Antibody variants against a DUF3768 protein

The target was a DUF3768 domain-containing protein from Alphaproteobacteria: MSTLDTDRDALQEMQDEHTARIRELNDAFRTRTGLIAPWIALGELVITRGVAAHGNDFINRALEEVRAFSEFTESNDPWGEHDFGVFALDGVTLNWKVDCYDEERETASPDASDPAQTRRVLTVMLAEEY

The starting antibody Fv, with its heavy chain (HC) and light chain (LC) each numbered sequentially: VH: QVQLVQSGAEVKKPGASVKVSCKASGYGFLNYLMNWMRQAPGQGLEWMGWIRFNRGRTTYADKFQGRVTFTLDTSISTAYMELSRLRSDDTAVYYCARADIHGPLGGIITIWGQGTLVTVSS VL: DVVMTQSPLSLPVTLGQPASISCRSSQSLEDSDGNILLHWYLQKPGQSPQLLIYEASNRASGVPDRFSGSGSGTDFTLKISRVEAEDVGVYYCMQQSKGTGTFGQGTKLEIK

Here is the predicted structure of the unmutated complex.
Amino acid sequence: MSTLDTDRDALQEMQDEHTARIRELNDAFRTRTGLIAPWIALGELVITRGVAAHGNDFINRALEEVRAFSEFTESNDPWGEHDFGVFALDGVTLNWKVDCYDEERETASPDASDPAQTRRVLTVMLAEEY
Amino acid sequence: QVQLVQSGAEVKKPGASVKVSCKASGYGFLNYLMNWMRQAPGQGLEWMGWIRFNRGRTTYADKFQGRVTFTLDTSISTAYMELSRLRSDDTAVYYCARADIHGPLGGIITIWGQGTLVTVSS
Amino acid sequence: DVVMTQSPLSLPVTLGQPASISCRSSQSLEDSDGNILLHWYLQKPGQSPQLLIYEASNRASGVPDRFSGSGSGTDFTLKISRVEAEDVGVYYCMQQSKGTGTFGQGTKLEIK
């Protein structure tokens, strides 16, 4: 095995660990429990107009589906970060996503594996609103 | 809603480098691949690679490996393509194009910049 | 590396007549979820390319229904049922996966 092959293996392992850390943080953020009004007030949860129009019971059930979501595939989660999913509720197709912003939520986080530099936002939307 | 606006035309001498910018305007998603293509006069499209916005990971087509570098300035939503050691056969229109990672068209290039003509002549 | 081969490379067509463009890949373009990673683009004269057909058979938004795509595995076809003057341009098939992208050589459609 060449020195170059060993260096590539080490780089790939570091990238895999970085991805796994992002996935862990995304999963923890998505699966948190608690009252949704404080999350919305903090800008950590966004419920789109189309979802909100279905009423509070629908919103709560949609969030239950988001927290329980586990059907990640190569095509829907190609980077293994667990940051997007599609599900159905009452015949309506919805998306959820977790975006990793910088502290001001103006642009991308400098490092999504570092919570101190990252503001995560969960958005729940109708598929047609994507 | 998202538009890609590229920097203006460039004239370069052989052996120089060129850096083309591609700014995403409008509100958009942070998780996408910025692809780079080129098209020599009268020729077909040639894929050069992509950079993952928000993560900085890159893939370069074999033909350009070692001569091309993709970079980002996420604070101004701008991607860059730099091509070094220019030759006359690098004369082409260079395009940036965006593929969202997620959504119904995930993985598919859907939004193209207007193109940047780079002319390499002595 | 995936090789994409288009035929014909030049396609003169009389207005109102059908047109057909073939694209072949050196390996299957089906992913593990059954998605087909083959797309068609049209570059009209003086313009940037635009998406025409995605995943072999789905028309992009705003694309007229006279355009259709078909195929699976390694063999794909784009058809235009009745060519109009606005259809002039170069048609490209493209495969794109996370790791690579490849265009076909292009098919220049012209009105006779």

Every structure and binding effect described here was predicted by computation, not measured.

Trial 1. The starting design, as the current lead, received HC G103F, LC S32Y and LC N35Y. The glycine had grazed target F84 and Y130, while the serine and asparagine hydrogen-bonded to target E74 and S75, respectively. Predicted binding was reduced. Neither tyrosine kept its predecessor's bond, the phenylalanine made only faint contact, and HC H102 lost its backbone hydrogen bond to target Y130. Aromatic bulk apparently could not replace these polar links.

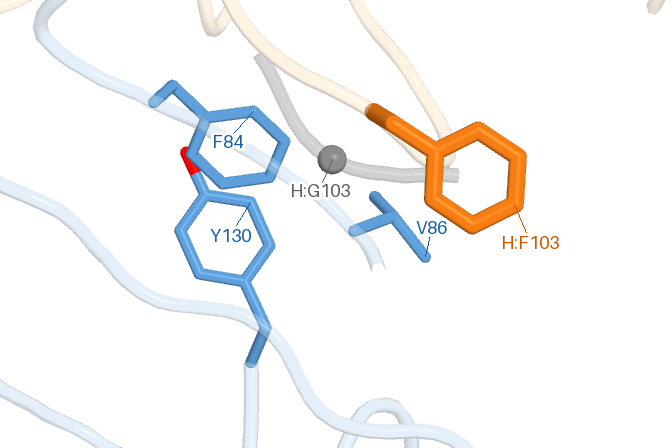
HC G103F, with the old residue in gray, the new one in orange, and target F84, V86 and Y130 in blue. The close-ups each come from a single predicted structure, whose polar contacts are dashed; the discussion ignores those that don't recur across predictions.

Trial 2. HC H102V replaced a histidine that packed against target D83 and F84 and hydrogen-bonded to D83 and, through its backbone, Y130. The variant was predicted to bind much more weakly. It could not be placed reliably, so its contacts were unknown, but a short, nonpolar valine probably could not engage target D83.

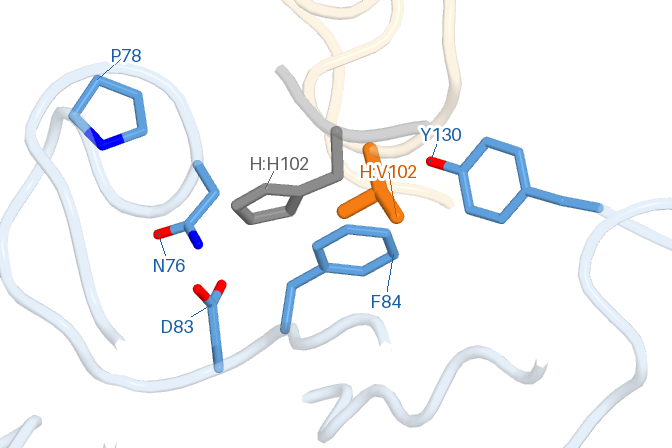
HC H102V, laid onto the earlier design's pose, with target D83, F84 and Y130.

Trial 3. HC R52M, R55H and I101F came together. The arginines had formed salt bridges with target E81, and HC R52 and I101 rested against target W79. The calculation strongly disfavored the set. Methionine and phenylalanine still met W79, and the histidine hydrogen-bonded to E81 while touching target H18 and I22. The salt bridges were gone, suggesting that this acidic patch needed positive charge, though no edit was isolated.

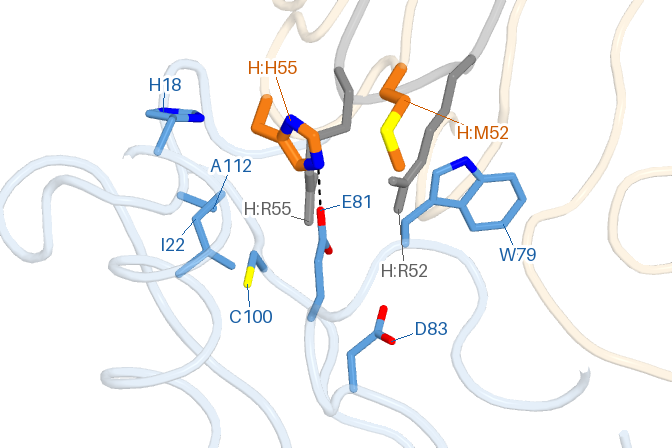
HC R55H and R52M near target H18, I22, W79 and E81.

Trial 4. HC L30N altered a leucine lying against target Y101 and A108, and HC G103A added a methyl group near target F84 and Y130. The pair was expected to reduce affinity. Asparagine found no lasting partner, although HC F29 picked up target Y101. Alanine gained nothing, and the HC H102 backbone bond disappeared again. Lost hydrophobic packing, a disturbed loop or both could have been responsible.

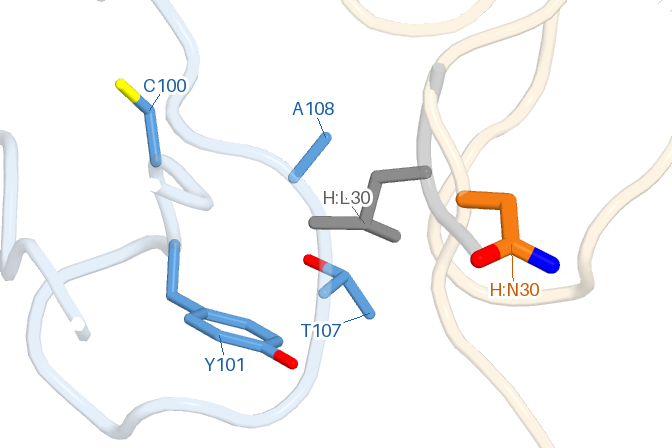
HC L30N beside target Y101, T107 and A108.

Trial 5. HC R52D reversed the charge of the arginine that lay against target W79 and paired with E81. Predicted binding was reduced. Aspartate only skimmed W79, and its negative charge probably suited E81 poorly. HC R55 gained contacts with target W79 and D83, which may have cushioned the loss.

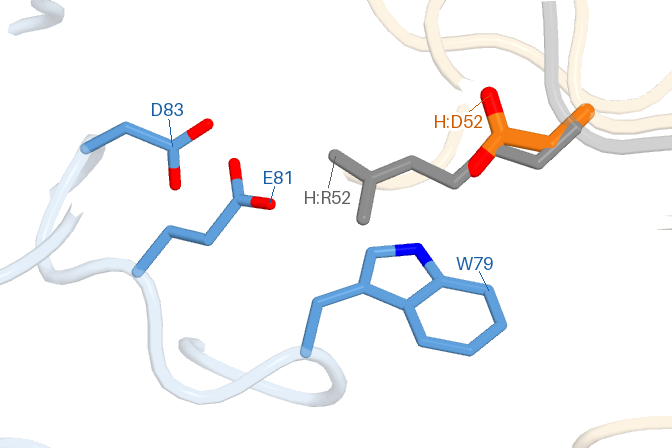
HC R52D with target W79, E81 and D83.

Trial 6. HC F29L trimmed a phenylalanine that had just brushed target Y130. Predicted binding was essentially unchanged, and the edit was not kept. Leucine made no consistent target contact, so the ring had probably contributed little.

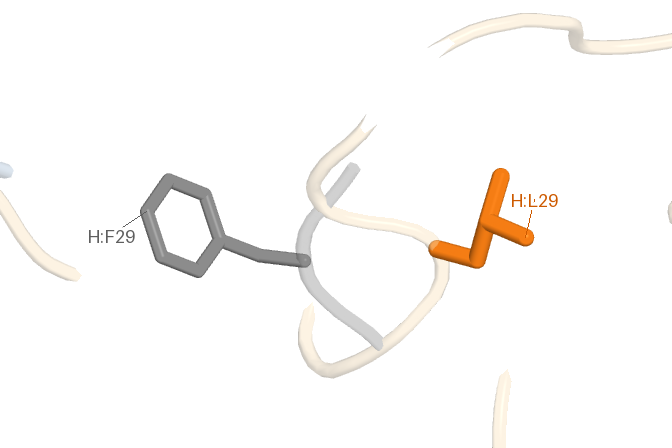
HC F29L, with the old binder laid onto the new pose and no target residue close enough to draw.

Trial 7. LC K98P removed a lysine that leaned on target P78 and W79 and hydrogen-bonded to the P78 backbone. The calculation showed no clear preference, so the current lead stayed. Proline held none of those contacts, which suggested that they were dispensable.

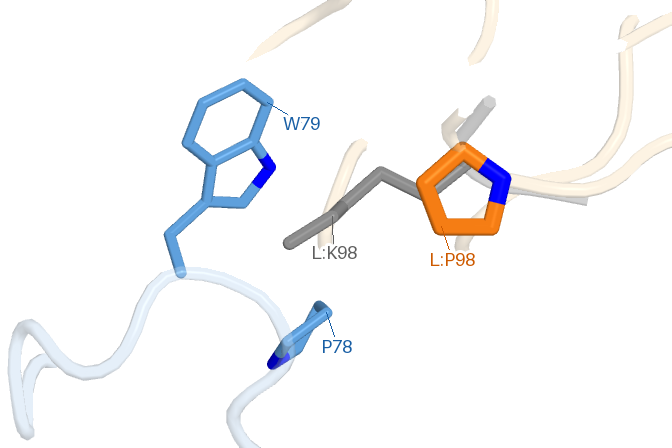
LC K98P next to target P78 and W79.

Trial 8. HC R55K, HC G103Q and LC S32R changed the arginine paired with target E81, the glycine near target F84 and Y130, and the serine bonded to target E74. This combination was expected to reduce affinity sharply. Lysine kept the salt bridge and glutamine reached target S75 and N76, but the new arginine hardly met E74. HC N54 and R57 lost packing, and HC H102 bonded to target Y130 through its side chain instead of its backbone. These scattered shifts did not clearly explain so large a drop.

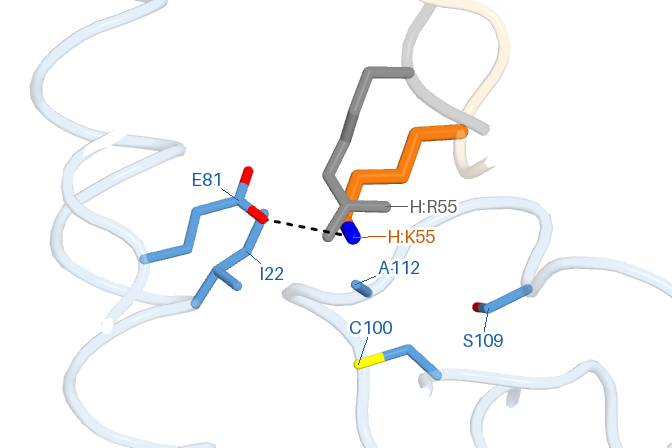
HC R55K among target I22, E81 and A112.

Trial 9. HC P104A and LC D33N were combined with LC K98P. The HC proline had sat against target Y130, the aspartate hydrogen-bonded to target T73 and S75, and the lysine touched target P78 and W79. The variant was predicted to bind more weakly. Those contacts all but vanished, and LC S32 and N35 also lost their bonds to target E74 and S75. Since LC K98P alone was neutral, suspicion fell on the other edits, particularly the loss of an aspartate that may have organized its whole loop.

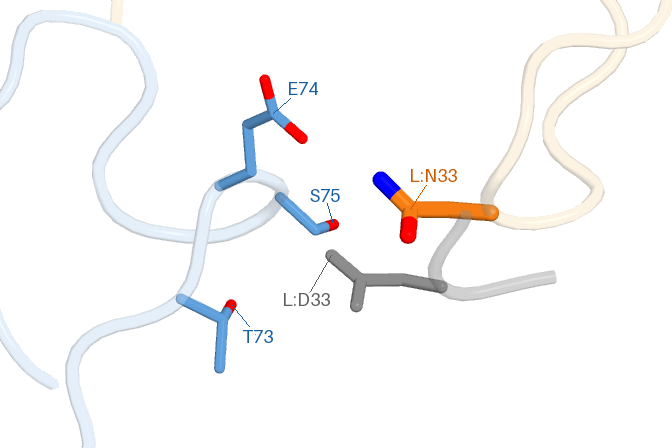
LC D33N facing target T73, E74 and S75.

Trial 10. LC S32R and K98R replaced the serine bonded to target E74 and the lysine against target P78 and W79. Predicted binding stayed about level, and the starting design remained the current lead. LC R32 formed a salt bridge with E74, while LC R98 reproduced the lysine's contacts. The new bridge may have been worth no more than the hydrogen bond it replaced.

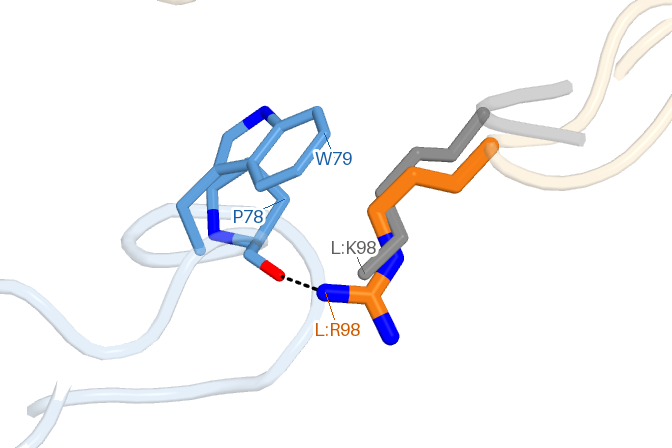
LC K98R alongside target P78 and W79.

Trial 11. Of the residues changed by HC M34I, LC L29V and LC D31N, only the aspartate had touched the target, lightly, at S75. Predicted binding was improved, and the variant became the current lead. LC N31 hydrogen-bonded to target S75, and LC S32 gained a backbone bond to target E74. A neutral amide plausibly sat better near that glutamate than an acid had. The other edits made no steady contact but could have helped shape their loops.

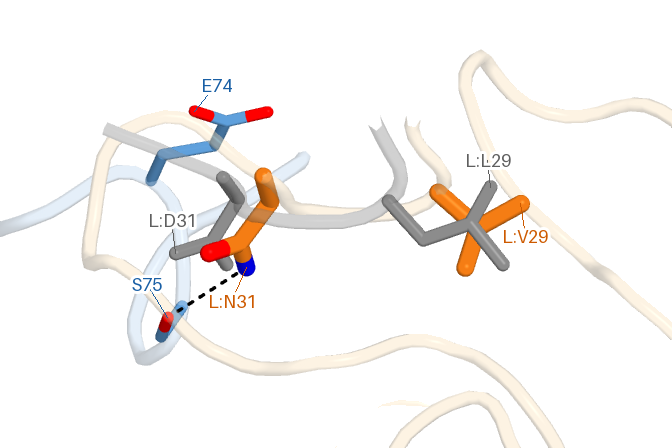
LC D31N and L29V with target E74 and S75.

Trial 12. The current lead next received HC L30P, I101L and G103A. On the target, the leucine had covered Y101 and A108, the isoleucine met P78 and W79, and the glycine grazed F84 and Y130. Predicted binding was greatly reduced. Proline made only glancing contact, HC L101 retained W79 but not P78, and HC H102 lost bonds to target N76 and Y130. New packing by HC F29 did not compensate. As in trial 4, losing the leucine, the glycine or both was a plausible cause.

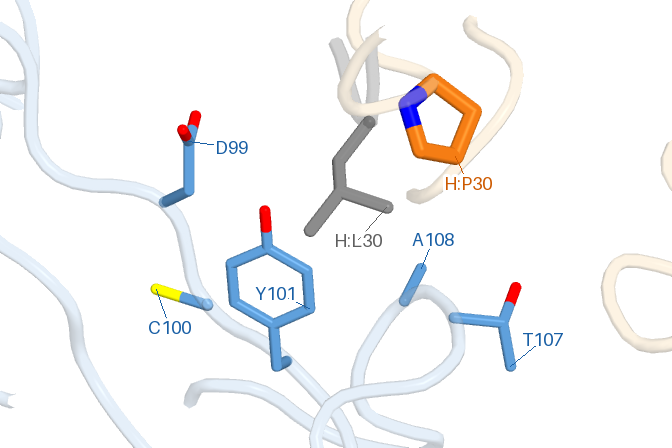
HC L30P near target Y101, T107 and A108.

Trial 13. HC F53V and LC S97T changed residues with no stable target contact. The calculation favored the pair, and both were carried forward. Neither new side chain engaged the target, but HC L30 and T74 gained contacts with target T107, and HC R55 with target A112. Meanwhile, HC L30, N31 and R57 gave up contacts with target Y101, D83 and Q15, respectively. The smaller valine may have let nearby loops resettle, though this trade did not clearly explain the gain.

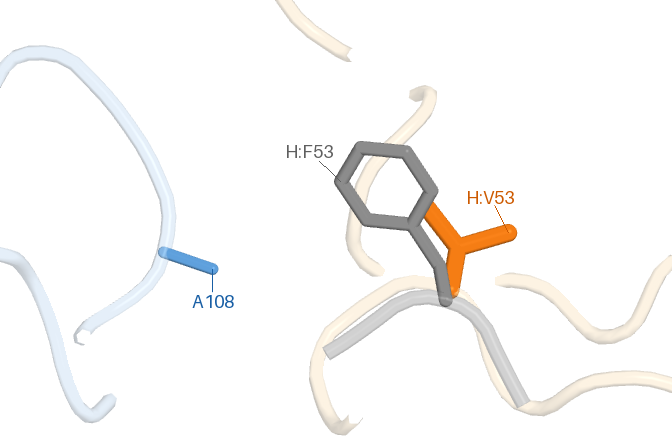
HC F53V with target A108.

Trial 14. HC H102Y replaced the histidine that rested on target F84 and bonded to target D83 and Y130. The edit was expected to enhance affinity and joined the current lead. Tyrosine kept the D83 hydrogen bond and packed against target D83, F84, K97 and Y130, though the backbone bond to Y130 was gone. HC L30 regained target Y101, HC N31 bonded to target K97, and HC R55 formed a salt bridge with D83. Unlike valine, the larger ring probably filled the site while still offering a polar group.

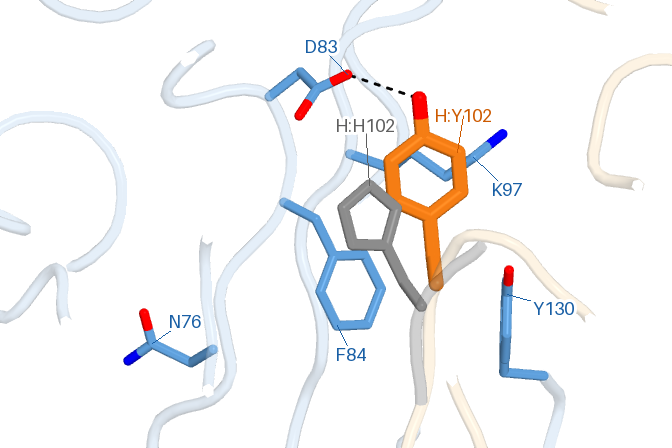
HC H102Y among target D83, F84, K97 and Y130.

The best design carried HC M34I, F53V and H102Y with LC L29V, D31N and S97T, and was predicted to bind much more tightly than the start: VH: QVQLVQSGAEVKKPGASVKVSCKASGYGFLNYLINWMRQAPGQGLEWMGWIRVNRGRTTYADKFQGRVTFTLDTSISTAYMELSRLRSDDTAVYYCARADIYGPLGGIITIWGQGTLVTVSS VL: DVVMTQSPLSLPVTLGQPASISCRSSQSVENSDGNILLHWYLQKPGQSPQLLIYEASNRASGVPDRFSGSGSGTDFTLKISRVEAEDVGVYYCMQQTKGTGTFGQGTKLEIK

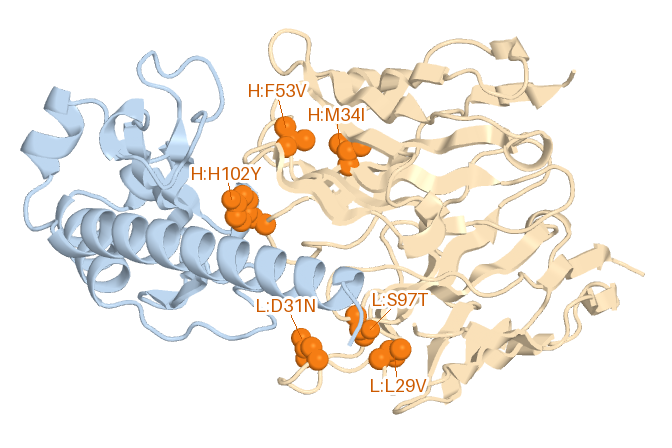
The final complex, with the target in pale blue, the binder in pale orange and side chains that differ from the start as orange spheres.

Against this target, the predictions favored an aromatic side chain able to hydrogen-bond at HC 102, with tyrosine the best tried. They favored arginines at HC 52 and 55 opposite target E81 and D83, with HC L33 and R52 resting on target W79. Combined edits also pointed, less firmly, to leucine at HC 30 against target Y101 and A108, and glycine at HC 103. The target loop from T73 to S75 was well matched by compact polar residues: LC N31, S32, D33 and N35.

The predictions argued against valine at HC 102 and an acid at HC 52. They also disfavored combinations that put bulky aromatics at LC 32 and 35 or neutralized LC D33. HC 29 and LC 98 tolerated the replacements tried, with no predicted gain.